The target was a bacterial CYTH domain-containing protein. Its binding site lay mostly on β-strands and adjoining loops, a surface rich in glutamate and aspartate with some arginines among them.

Target sequence: MAVEIERKFLVVGDDWRDGAVPSRIRQAYLVRDPGRSVRVRDEDGRITLTIKGPGTDPQGRSRSEYEYELPAADADGLFALCEPGMIDKTRHRVDVAGRTWEVDEFHGRLAPLVLAEVELDDADADVVLPHWAGREVTGEPAYTNGALSRRA

The binder was a nanobody with this starting sequence: EVQLVESGGGVVQPGGSLRLSCAASGFTFSDNQMHWVRQAPGKGPEWVSLISWNSKTILYADSVKGRFTISRDNSKNTLYLQMNSLRPEDTALYYCARTRYIRRPGRRSRYYLEYSSQGTLVTVSS

A model of the two together, with the target as the first chain:
């Protein structure tokens, strides 16, 4: 079983833009259930399918995850099968104290939301928080991509 | 062996133009997202622009938007940067890079840039 460990934060200010490398993401869901999700993502023309299972940690820091790269030619057909609620965001990858943080800047109906994530090797890892990392929202249902895809 | 070789740098007056080229070999250029990154004297690297493998996604840093144009010719394995309306603050060593994705079982793919070793120098001065 594949397991991803991460922490998620609301973001304060704009200092995270320094040194960041952006990518443009659009994504939508074939399945958005509490126990599993199936997502189609287009990141700068790289098309992926991601299946996430239920959380394995009470703090919401780990979930099983399976990711597959798909042929670019299938993207339009797959997006046409997805539920409404496209997420459109710019992901900024920035290095902080030897760890890559992903700062997602949401566009459209979700603007001006900005969320930061950091992936960890283990749940107990010490993480140096940058000053722009605000309130931790790890495991909060309202800030999952599935919930955000439904937000009006 | 992966090689990225830049050319087209030089000395130019403010308001001038230059066109940089990056010749690629040792990998399938047409499958790869490409970037320009620059490093001014005494400063850290600054991301400038990206272009997807099929040129459908193009992004620019705010500092260059409207003045620089990224492009690629997949038949020639070459990346380009047309730089117009150059300013003294554009003075830098310009590098091209490709995006690498490292698949990790049970985790998201790791994303990083693989740079050329030398770059090409652009100097904008009177």
């Amino acid at each position: 079983m594949a397991v991803e460990i991460e922490r998620k934060f609301l973001v304060v200010g704009d200092d995270w833009r320094d040194g960041a490398v952006p990518s443009r993401i659009r994504q939508a869901y074939l399945v958005r259930d509490p126990g599993r999700s199936v997502r189609v993502r287009d990141e700068d023309g790289r098309i992926t399918l991601t299946i996430k299972g239920p959380g394995t940690d009470p703090q919401g820091r780990s979930r099983s995850e399976y990711e597959y790269e798909l042929p670019a030619a299938d993207a339009d057909g797959l997006f046409a099968l997805c539920e409404p609620g496209m997420i459109d965001k710019t992901r900024h990858r920035v290095d902080v104290a030897g760890r890559t943080w992903e700062v997602d800047e949401f566009h459209g109906r979700l603007a001006p939301l900005v969320l930061a994530e950091v992936e960890l090797d283990d749940a107990d890892a010490d993480v140096v928080l940058p000053h722009w990392a605000g309130r931790e929202v790890t495991g909060e249902p309202a800030y999952t991509n599935g919930a955000l895809s439904r937000r009006a | 062996e992966v090689q990225l070789v830049e050319s087209g740098g030089g000395v130019v007056q403010p308001g001038g133009s230059l066109r940089l080229s990056c010749a690629a070999s040792g990998f399938t250029f047409s499958d790869n997202q490409m970037h320009w990154v620059r490093q001014a004297p005494g400063k850290g690297p600054e991301w400038v622009s990206l272009i997807s493998w099929n040129s459908k996604t193009i992004l620019y840093a705010d500092s260059v938007k409207g003045r620089f144009t990224i492009s690629r010719d997949n038949s020639k394995n070459t990346l380009y940067l047309q730089m117009n309306s150059l300013r003294p603050e554009d003075t830098a060593l310009y590098y091209c890079a490709r995006t690498r994705y490292i698949r990790r079982p049970g985790r998201r793919s790791r994303y990083y840039l693989e740079y050329s070793s030398q770059g090409t120098l652009v100097t904008v001065s009177s």

Numbering runs sequentially along each chain, without an antibody scheme. At the start, arginines in the binder's long third hypervariable loop (CDR3) paired with target carboxylates, while other binder side chains rested against the target around Pro22 and Asp44. All effects on binding were estimated from computed structures, and none was tested experimentally. Each trial was built on and compared with the best design so far, called the baseline.

Trial 1 made the edit Tyr112Leu, replacing a CDR3 tyrosine that had no lasting contact with the target. The prediction flagged a possible gain in affinity, and the variant became the baseline. Leucine made no lasting contact either, but binder Trp47 now packed against target Val21. The benefit may therefore have been indirect, arising from how the loop or the whole binder sat.

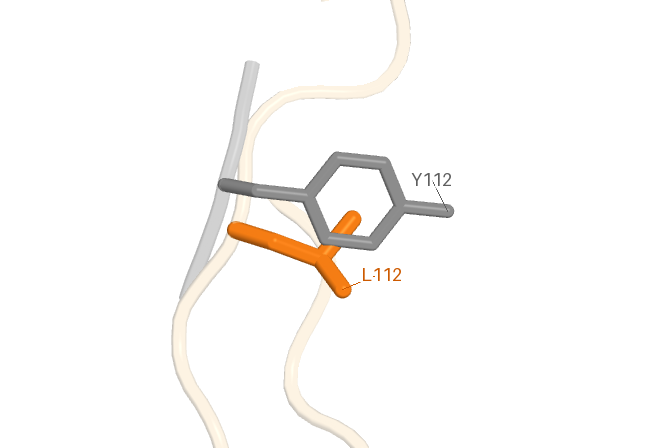
Tyr112Leu is shown with the old side chain gray and the new one orange; target residues, blue in close-ups, are too distant to appear here. These views use one predicted model apiece and draw its polar contacts as dashes; the text follows the consensus of the predictions, so the two can differ.

Trial 2 tested Arg103Met, at an arginine that hydrogen-bonded to the backbone of target Glu67. The edit was predicted to disfavor complex formation and was dropped. Methionine lay against target Glu67 and Glu69, and binder Tyr111 gained contact with target Ser23, but the hydrogen bond was gone. A neutral, greasy side chain probably suited this acidic strand less well than a positive hydrogen-bond donor.

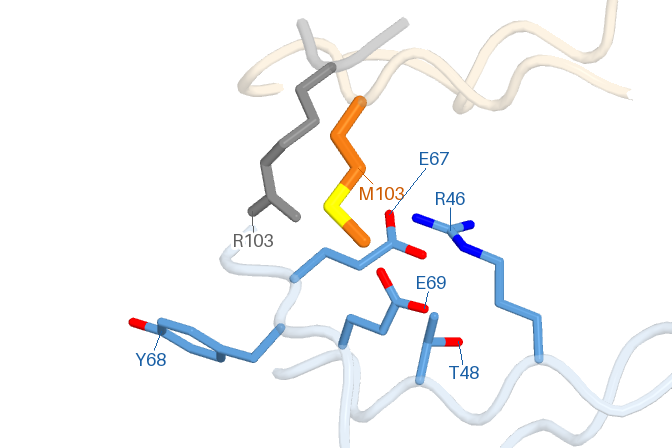
Arg103Met is shown near target Arg46, Glu67, Tyr68 and Glu69.

Trial 3 combined Gly106Asp, Arg107Tyr and Tyr111Arg. Binder Gly106 and Arg107 made backbone-to-backbone hydrogen bonds with target Glu65, and the arginine also touched target Ala2 and formed salt bridges with Glu119 and Asp121. Binder Tyr111 rested on target Arg93. With these edits, predicted affinity fell sharply, so the baseline stood. No reliable binding arrangement emerged. Lost salt bridges or newly adjacent like charges could have been responsible, but the edits could not be judged separately.

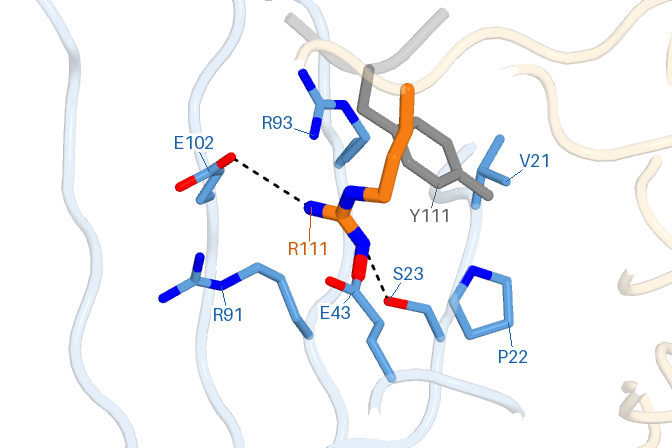
Tyr111Arg is shown with target residues including Glu43, Arg91 and Arg93.

Trial 4 brought together Gln33Arg, Arg107Thr and Arg108Tyr. Binder Gln33 touched and hydrogen-bonded to target Asp44, and binder Arg107 held the contacts just described. Binder Arg108 formed salt bridges with target Glu4, Glu6, Glu102 and Glu117, close to the like-charged Arg91, and also met Glu4 through packing and a backbone hydrogen bond. The model suggested far lower affinity, and the edits were discarded. The binder could not be placed with confidence, plausibly in part because CDR3 had lost positive charges facing an acidic cluster.

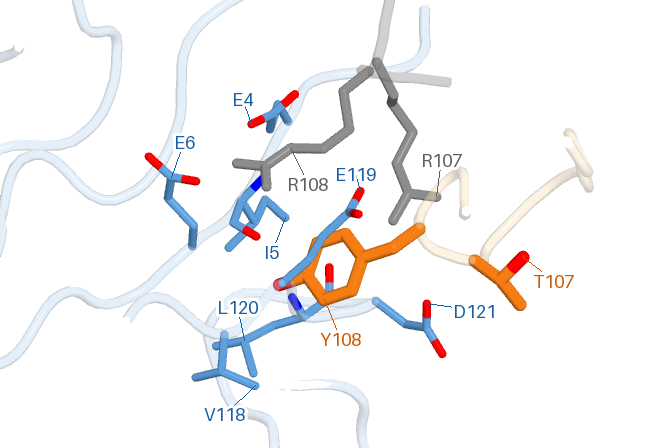
Arg108Tyr and Arg107Thr are laid onto the earlier design's pose, near target Glu4, Glu6, Glu119 and Asp121.

Trial 5 paired Leu50Ser with Lys56Gly. The leucine only grazed target Pro22 and Asp44, and the lysine had no persistent partner on the target. The pair registered as a possible gain in computed affinity, and both edits entered the baseline. Neither new residue held a stable target contact, so the contacts did not explain the improvement.

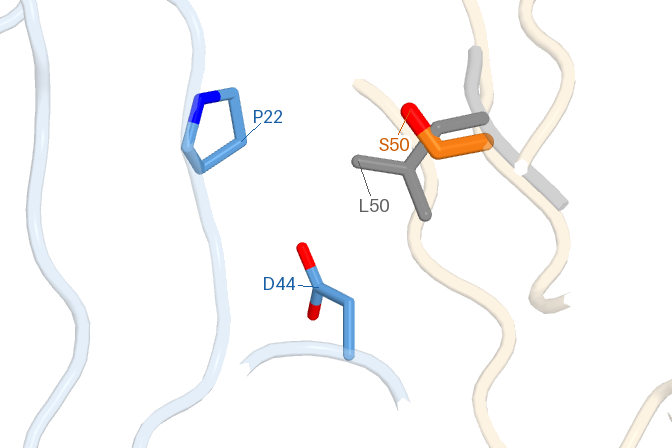
Leu50Ser is shown beside target Pro22 and Asp44.

Trial 6 introduced Tyr101Asn and Gly106Ala. The tyrosine had lain against target Arg46, while the glycine's backbone bonded to that of target Glu65. By prediction, the edits strongly disfavored complex formation, and neither was kept. The modeled complex was too uncertain to read. Asparagine lacks tyrosine's broad ring, and alanine restricts backbone shapes open to glycine, so either might have unsettled the loop.

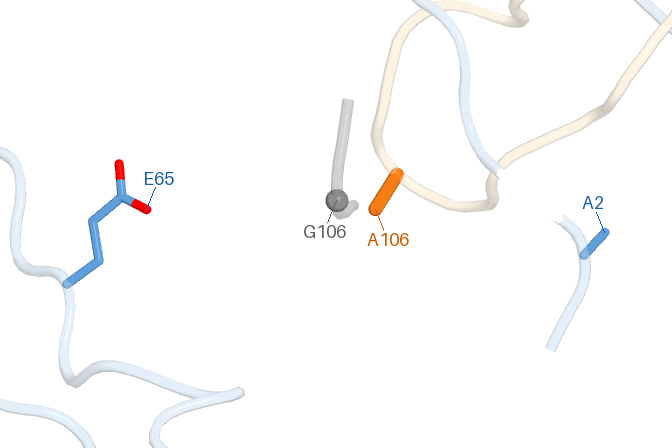
Gly106Ala is shown with target Ala2 and Glu65.

Trial 7 tested Arg104Glu with Arg108Lys. Binder Arg104 formed a salt bridge with target Glu119, and binder Arg108 sat in the target's glutamate cluster. Modeled affinity dropped steeply with this pair, leaving the baseline unchanged. No convincing placement was found. Glutamate may have repelled the arginine's former partner, while lysine, though positive, cannot spread hydrogen bonds as widely as arginine's flat guanidinium group. Their separate costs remained unknown.

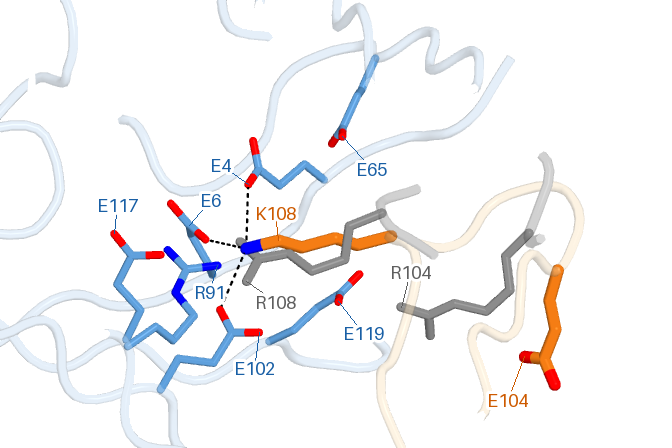
Arg108Lys and Arg104Glu are shown among target Glu4, Glu6, Glu102, Glu117 and Glu119.

Trial 8 made the single edit Tyr101Glu, at the ring that leaned on target Arg46. The model put affinity far below that of the baseline, and the edit was set aside. An acid facing arginine might seem attractive, yet no dependable complex resulted. The aromatic surface probably mattered, and nearby target Glu43, Glu67 and Glu69 may have made another negative charge unwelcome.

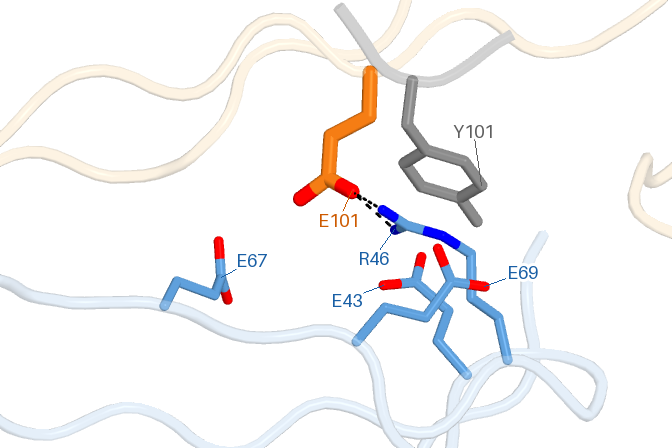
Tyr101Glu is shown with target Glu43, Arg46, Glu67 and Glu69.

Trial 9 tried Thr57Lys, where threonine touched target Asp44. The calculation flagged a possible loss of affinity, so threonine stayed. Lysine still touched the aspartate but formed no salt bridge, and binder Trp53 lost its hydrogen bond to the backbone of target Gly45. The longer side chain seemingly disturbed a neighboring contact without gaining a charge pair in return.

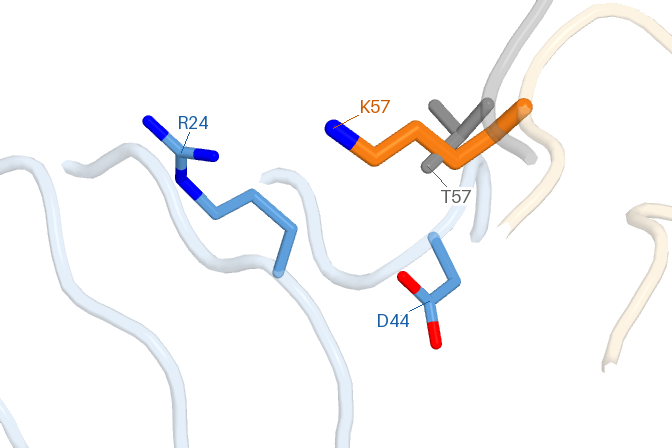
Thr57Lys is shown near target Arg24 and Asp44.

Trial 10 combined Gln33Asn, Ser50Leu and Glu114Asp. The glutamine touched and hydrogen-bonded to target Asp44, whereas the serine and glutamate had no regular target contact. Together the edits were expected to favor complex formation, and all were carried forward. Binder Asn33 now bonded to the backbone of target Asp44, the restored Leu50 packed against that residue, and binder Arg108 added packing against target Glu102. A closer fit around the aspartate was a plausible reason, though no single edit could be credited.

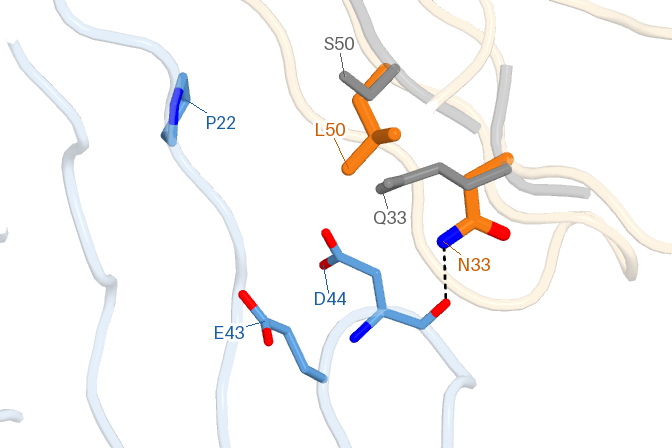
Gln33Asn and Ser50Leu are shown with target Pro22, Glu43 and Asp44.

Trial 11 tested Trp53Lys. The tryptophan hydrogen-bonded to the backbone of target Gly45 and lay against both Gly45 and Ala72. With lysine there, computed affinity fell a long way, and the edit was rejected. The binder's position became uncertain. A flexible, charged chain probably could not replace the indole ring, which offers a broad packing surface and a hydrogen-bond donor in one rigid group.

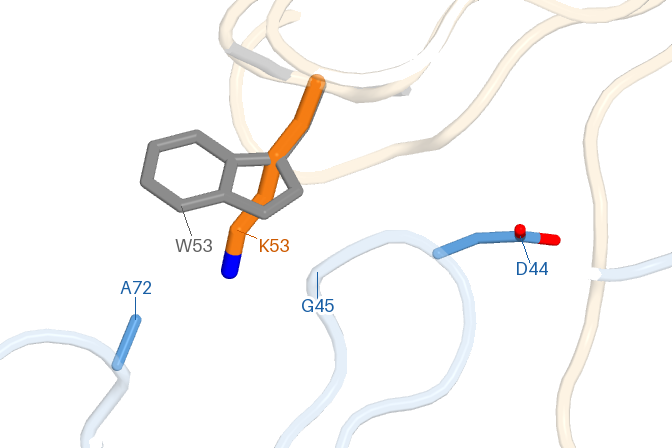
Trp53Lys is laid onto the earlier design's pose, beside target Asp44, Gly45 and Ala72.

Trial 12 paired Asn33Arg with Tyr111Ile. The asparagine bonded to the backbone of target Asp44, and the tyrosine rested on target Arg93. The model suggested much weaker binding, so the baseline was retained. There was no trustworthy arrangement to inspect. Arginine may have been too long for the space asparagine occupied, or isoleucine a poor substitute for a flat ring.

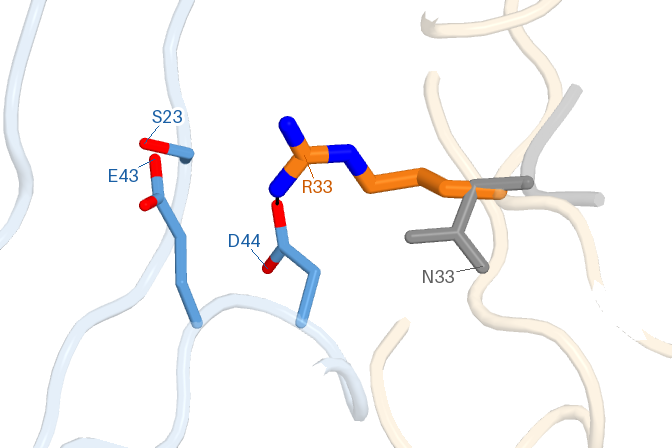
Asn33Arg is shown near target Ser23, Glu43 and Asp44.

Trial 13 made Leu50Phe and Tyr111Lys, at residues packed against target Asp44 and Arg93, respectively. The prediction flagged a large possible loss of affinity, and neither edit was adopted. Phenylalanine kept the Asp44 contact, while lysine formed a salt bridge with that aspartate but also lay against the positive target Arg93. Binder Trp53 lost its hydrogen bond, and binder Thr57 and Leu59 came away from target Asp44 and Ser23. Repulsion or crowding apparently outweighed the gains, which included hydrogen bonds from binder Ser109 to target Arg46 and Glu67.

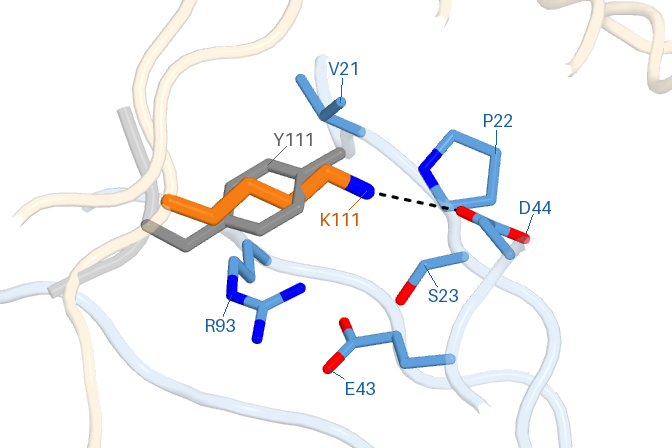
Tyr111Lys is shown with target residues including Ser23, Asp44 and Arg93.

Trial 14 combined Asn33Leu, Trp53Arg and Tyr101Gln, whose original side chains engaged the consecutive target residues Asp44, Gly45 and Arg46. The set was predicted to weigh heavily against complex formation and went no further. The model settled on no clear binding geometry. Losing the tryptophan might have sufficed, given trial 11, but the other edits also removed a hydrogen-bonding amide and an aromatic ring.

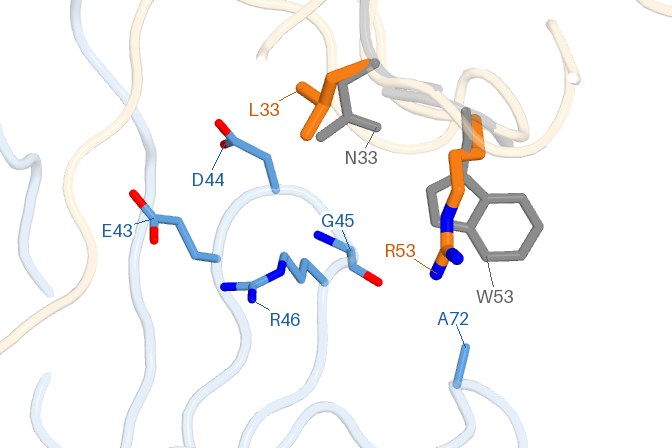
Trp53Arg and Asn33Leu are laid onto the earlier design's pose, near target Asp44, Gly45, Arg46 and Ala72.

Trial 15 introduced Asn33Ala, Leu50Ser and Arg108Pro. The asparagine and leucine both met target Asp44, and the arginine reached into the target's glutamate cluster. With these edits, expected affinity declined greatly, and the baseline held. Alanine made no lasting contact, serine merely brushed target Pro22, and proline lay against target Glu65. Binder Ser109 gained a backbone hydrogen bond to target Glu67, while binder Trp53 left target Ala72. The vanished salt bridges were a likely contributor, although contacts around Asp44 disappeared at the same time.

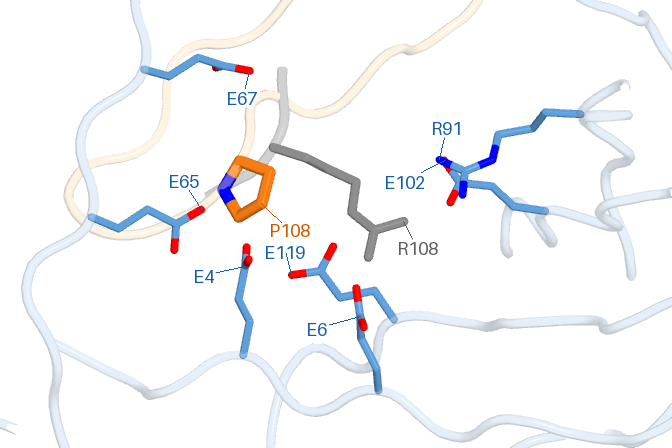
Arg108Pro is shown among target residues including Glu4, Glu6, Glu65 and Glu102.

Trial 16 tested Tyr101Asp alone, again replacing the ring against target Arg46. The model left affinity far lower than before, so tyrosine remained. Aspartate both touched that arginine and formed a salt bridge with it, but binder Ser109 lost its hydrogen bond to target Glu67. Together with the glutamate result, this implied that tyrosine's broad, uncharged surface was worth more here than an ion pair. The variants carrying asparagine or glutamine at this position fitted the same reading.

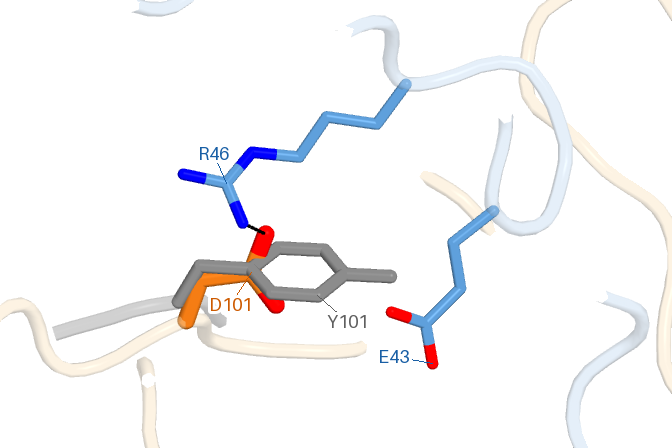
Tyr101Asp is shown beside target Glu43 and Arg46.

Trial 17 combined Ser52Glu, Arg104Gln and Leu113Val. The serine lightly contacted target Asp44, the arginine paired with target Glu119, and the leucine rested on target Val21. The computed result signaled a possible large drop in affinity, and the edits were not kept. No credible placement emerged. Setting an acid beside an acid, removing a salt bridge and shortening a hydrophobic side chain could each have contributed.

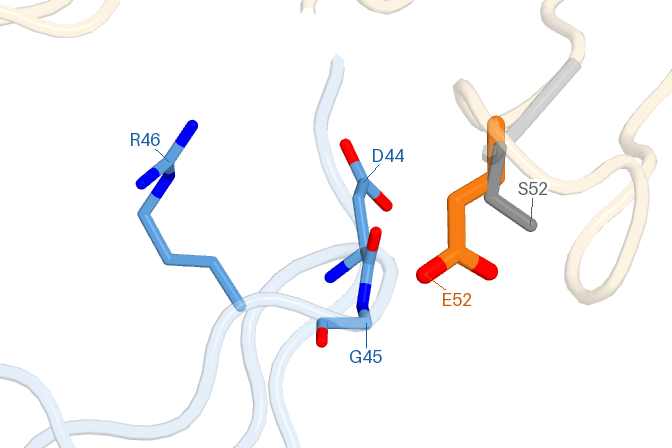
Ser52Glu is shown with target Asp44, Gly45 and Arg46.

The best design overall was the baseline from trial 10, which ranked far above the start and had a confidently predicted interface. It differed from the start by Gln33Asn, Lys56Gly, Tyr112Leu and Glu114Asp, position 50 having returned to leucine.

Final sequence: EVQLVESGGGVVQPGGSLRLSCAASGFTFSDNNMHWVRQAPGKGPEWVSLISWNSGTILYADSVKGRFTISRDNSKNTLYLQMNSLRPEDTALYYCARTRYIRRPGRRSRYLLDYSSQGTLVTVSS

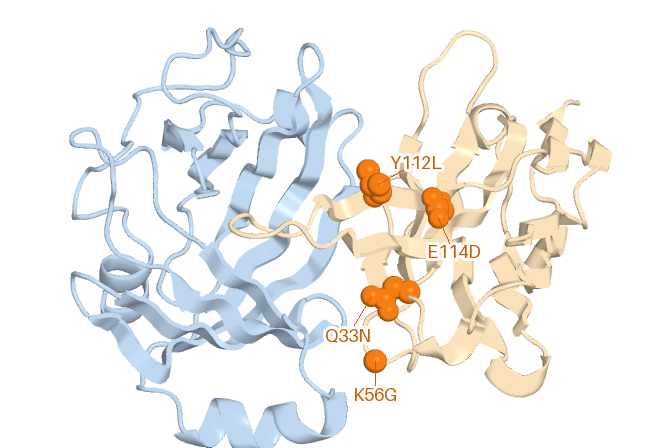
The whole final complex is shown with the target pale blue, the binder pale orange and the side chains that differ from the start as orange spheres.

Against the target's acidic patch, the predictions favored arginines in the binder: Arg108 among target Glu4, Glu6, Glu102 and Glu117, Arg104 at target Glu119, and Arg107 at target Asp121. These and binder Gly106 were changed only alongside other residues, so their individual importance was inferred from their contacts. Single edits gave firmer support to large aromatic side chains, namely binder Trp53 against target Gly45 and Ala72, and binder Tyr101 against target Arg46. They also favored arginine over methionine at binder position 103.

Around target Asp44, the predictions favored uncharged binder residues of modest size: Asn33 for a hydrogen bond to the backbone, and Leu50 and Thr57 for packing. Binder Trp47, Leu59 and Leu113 gave hydrophobic cover to target Val21 through Ser23, and binder Tyr111 supplied a ring against target Arg93. The predictions argued against stripping arginines from CDR3, adding bulk or charge around Asp44, and trading an interface ring for a charged side chain, even where a new salt bridge formed.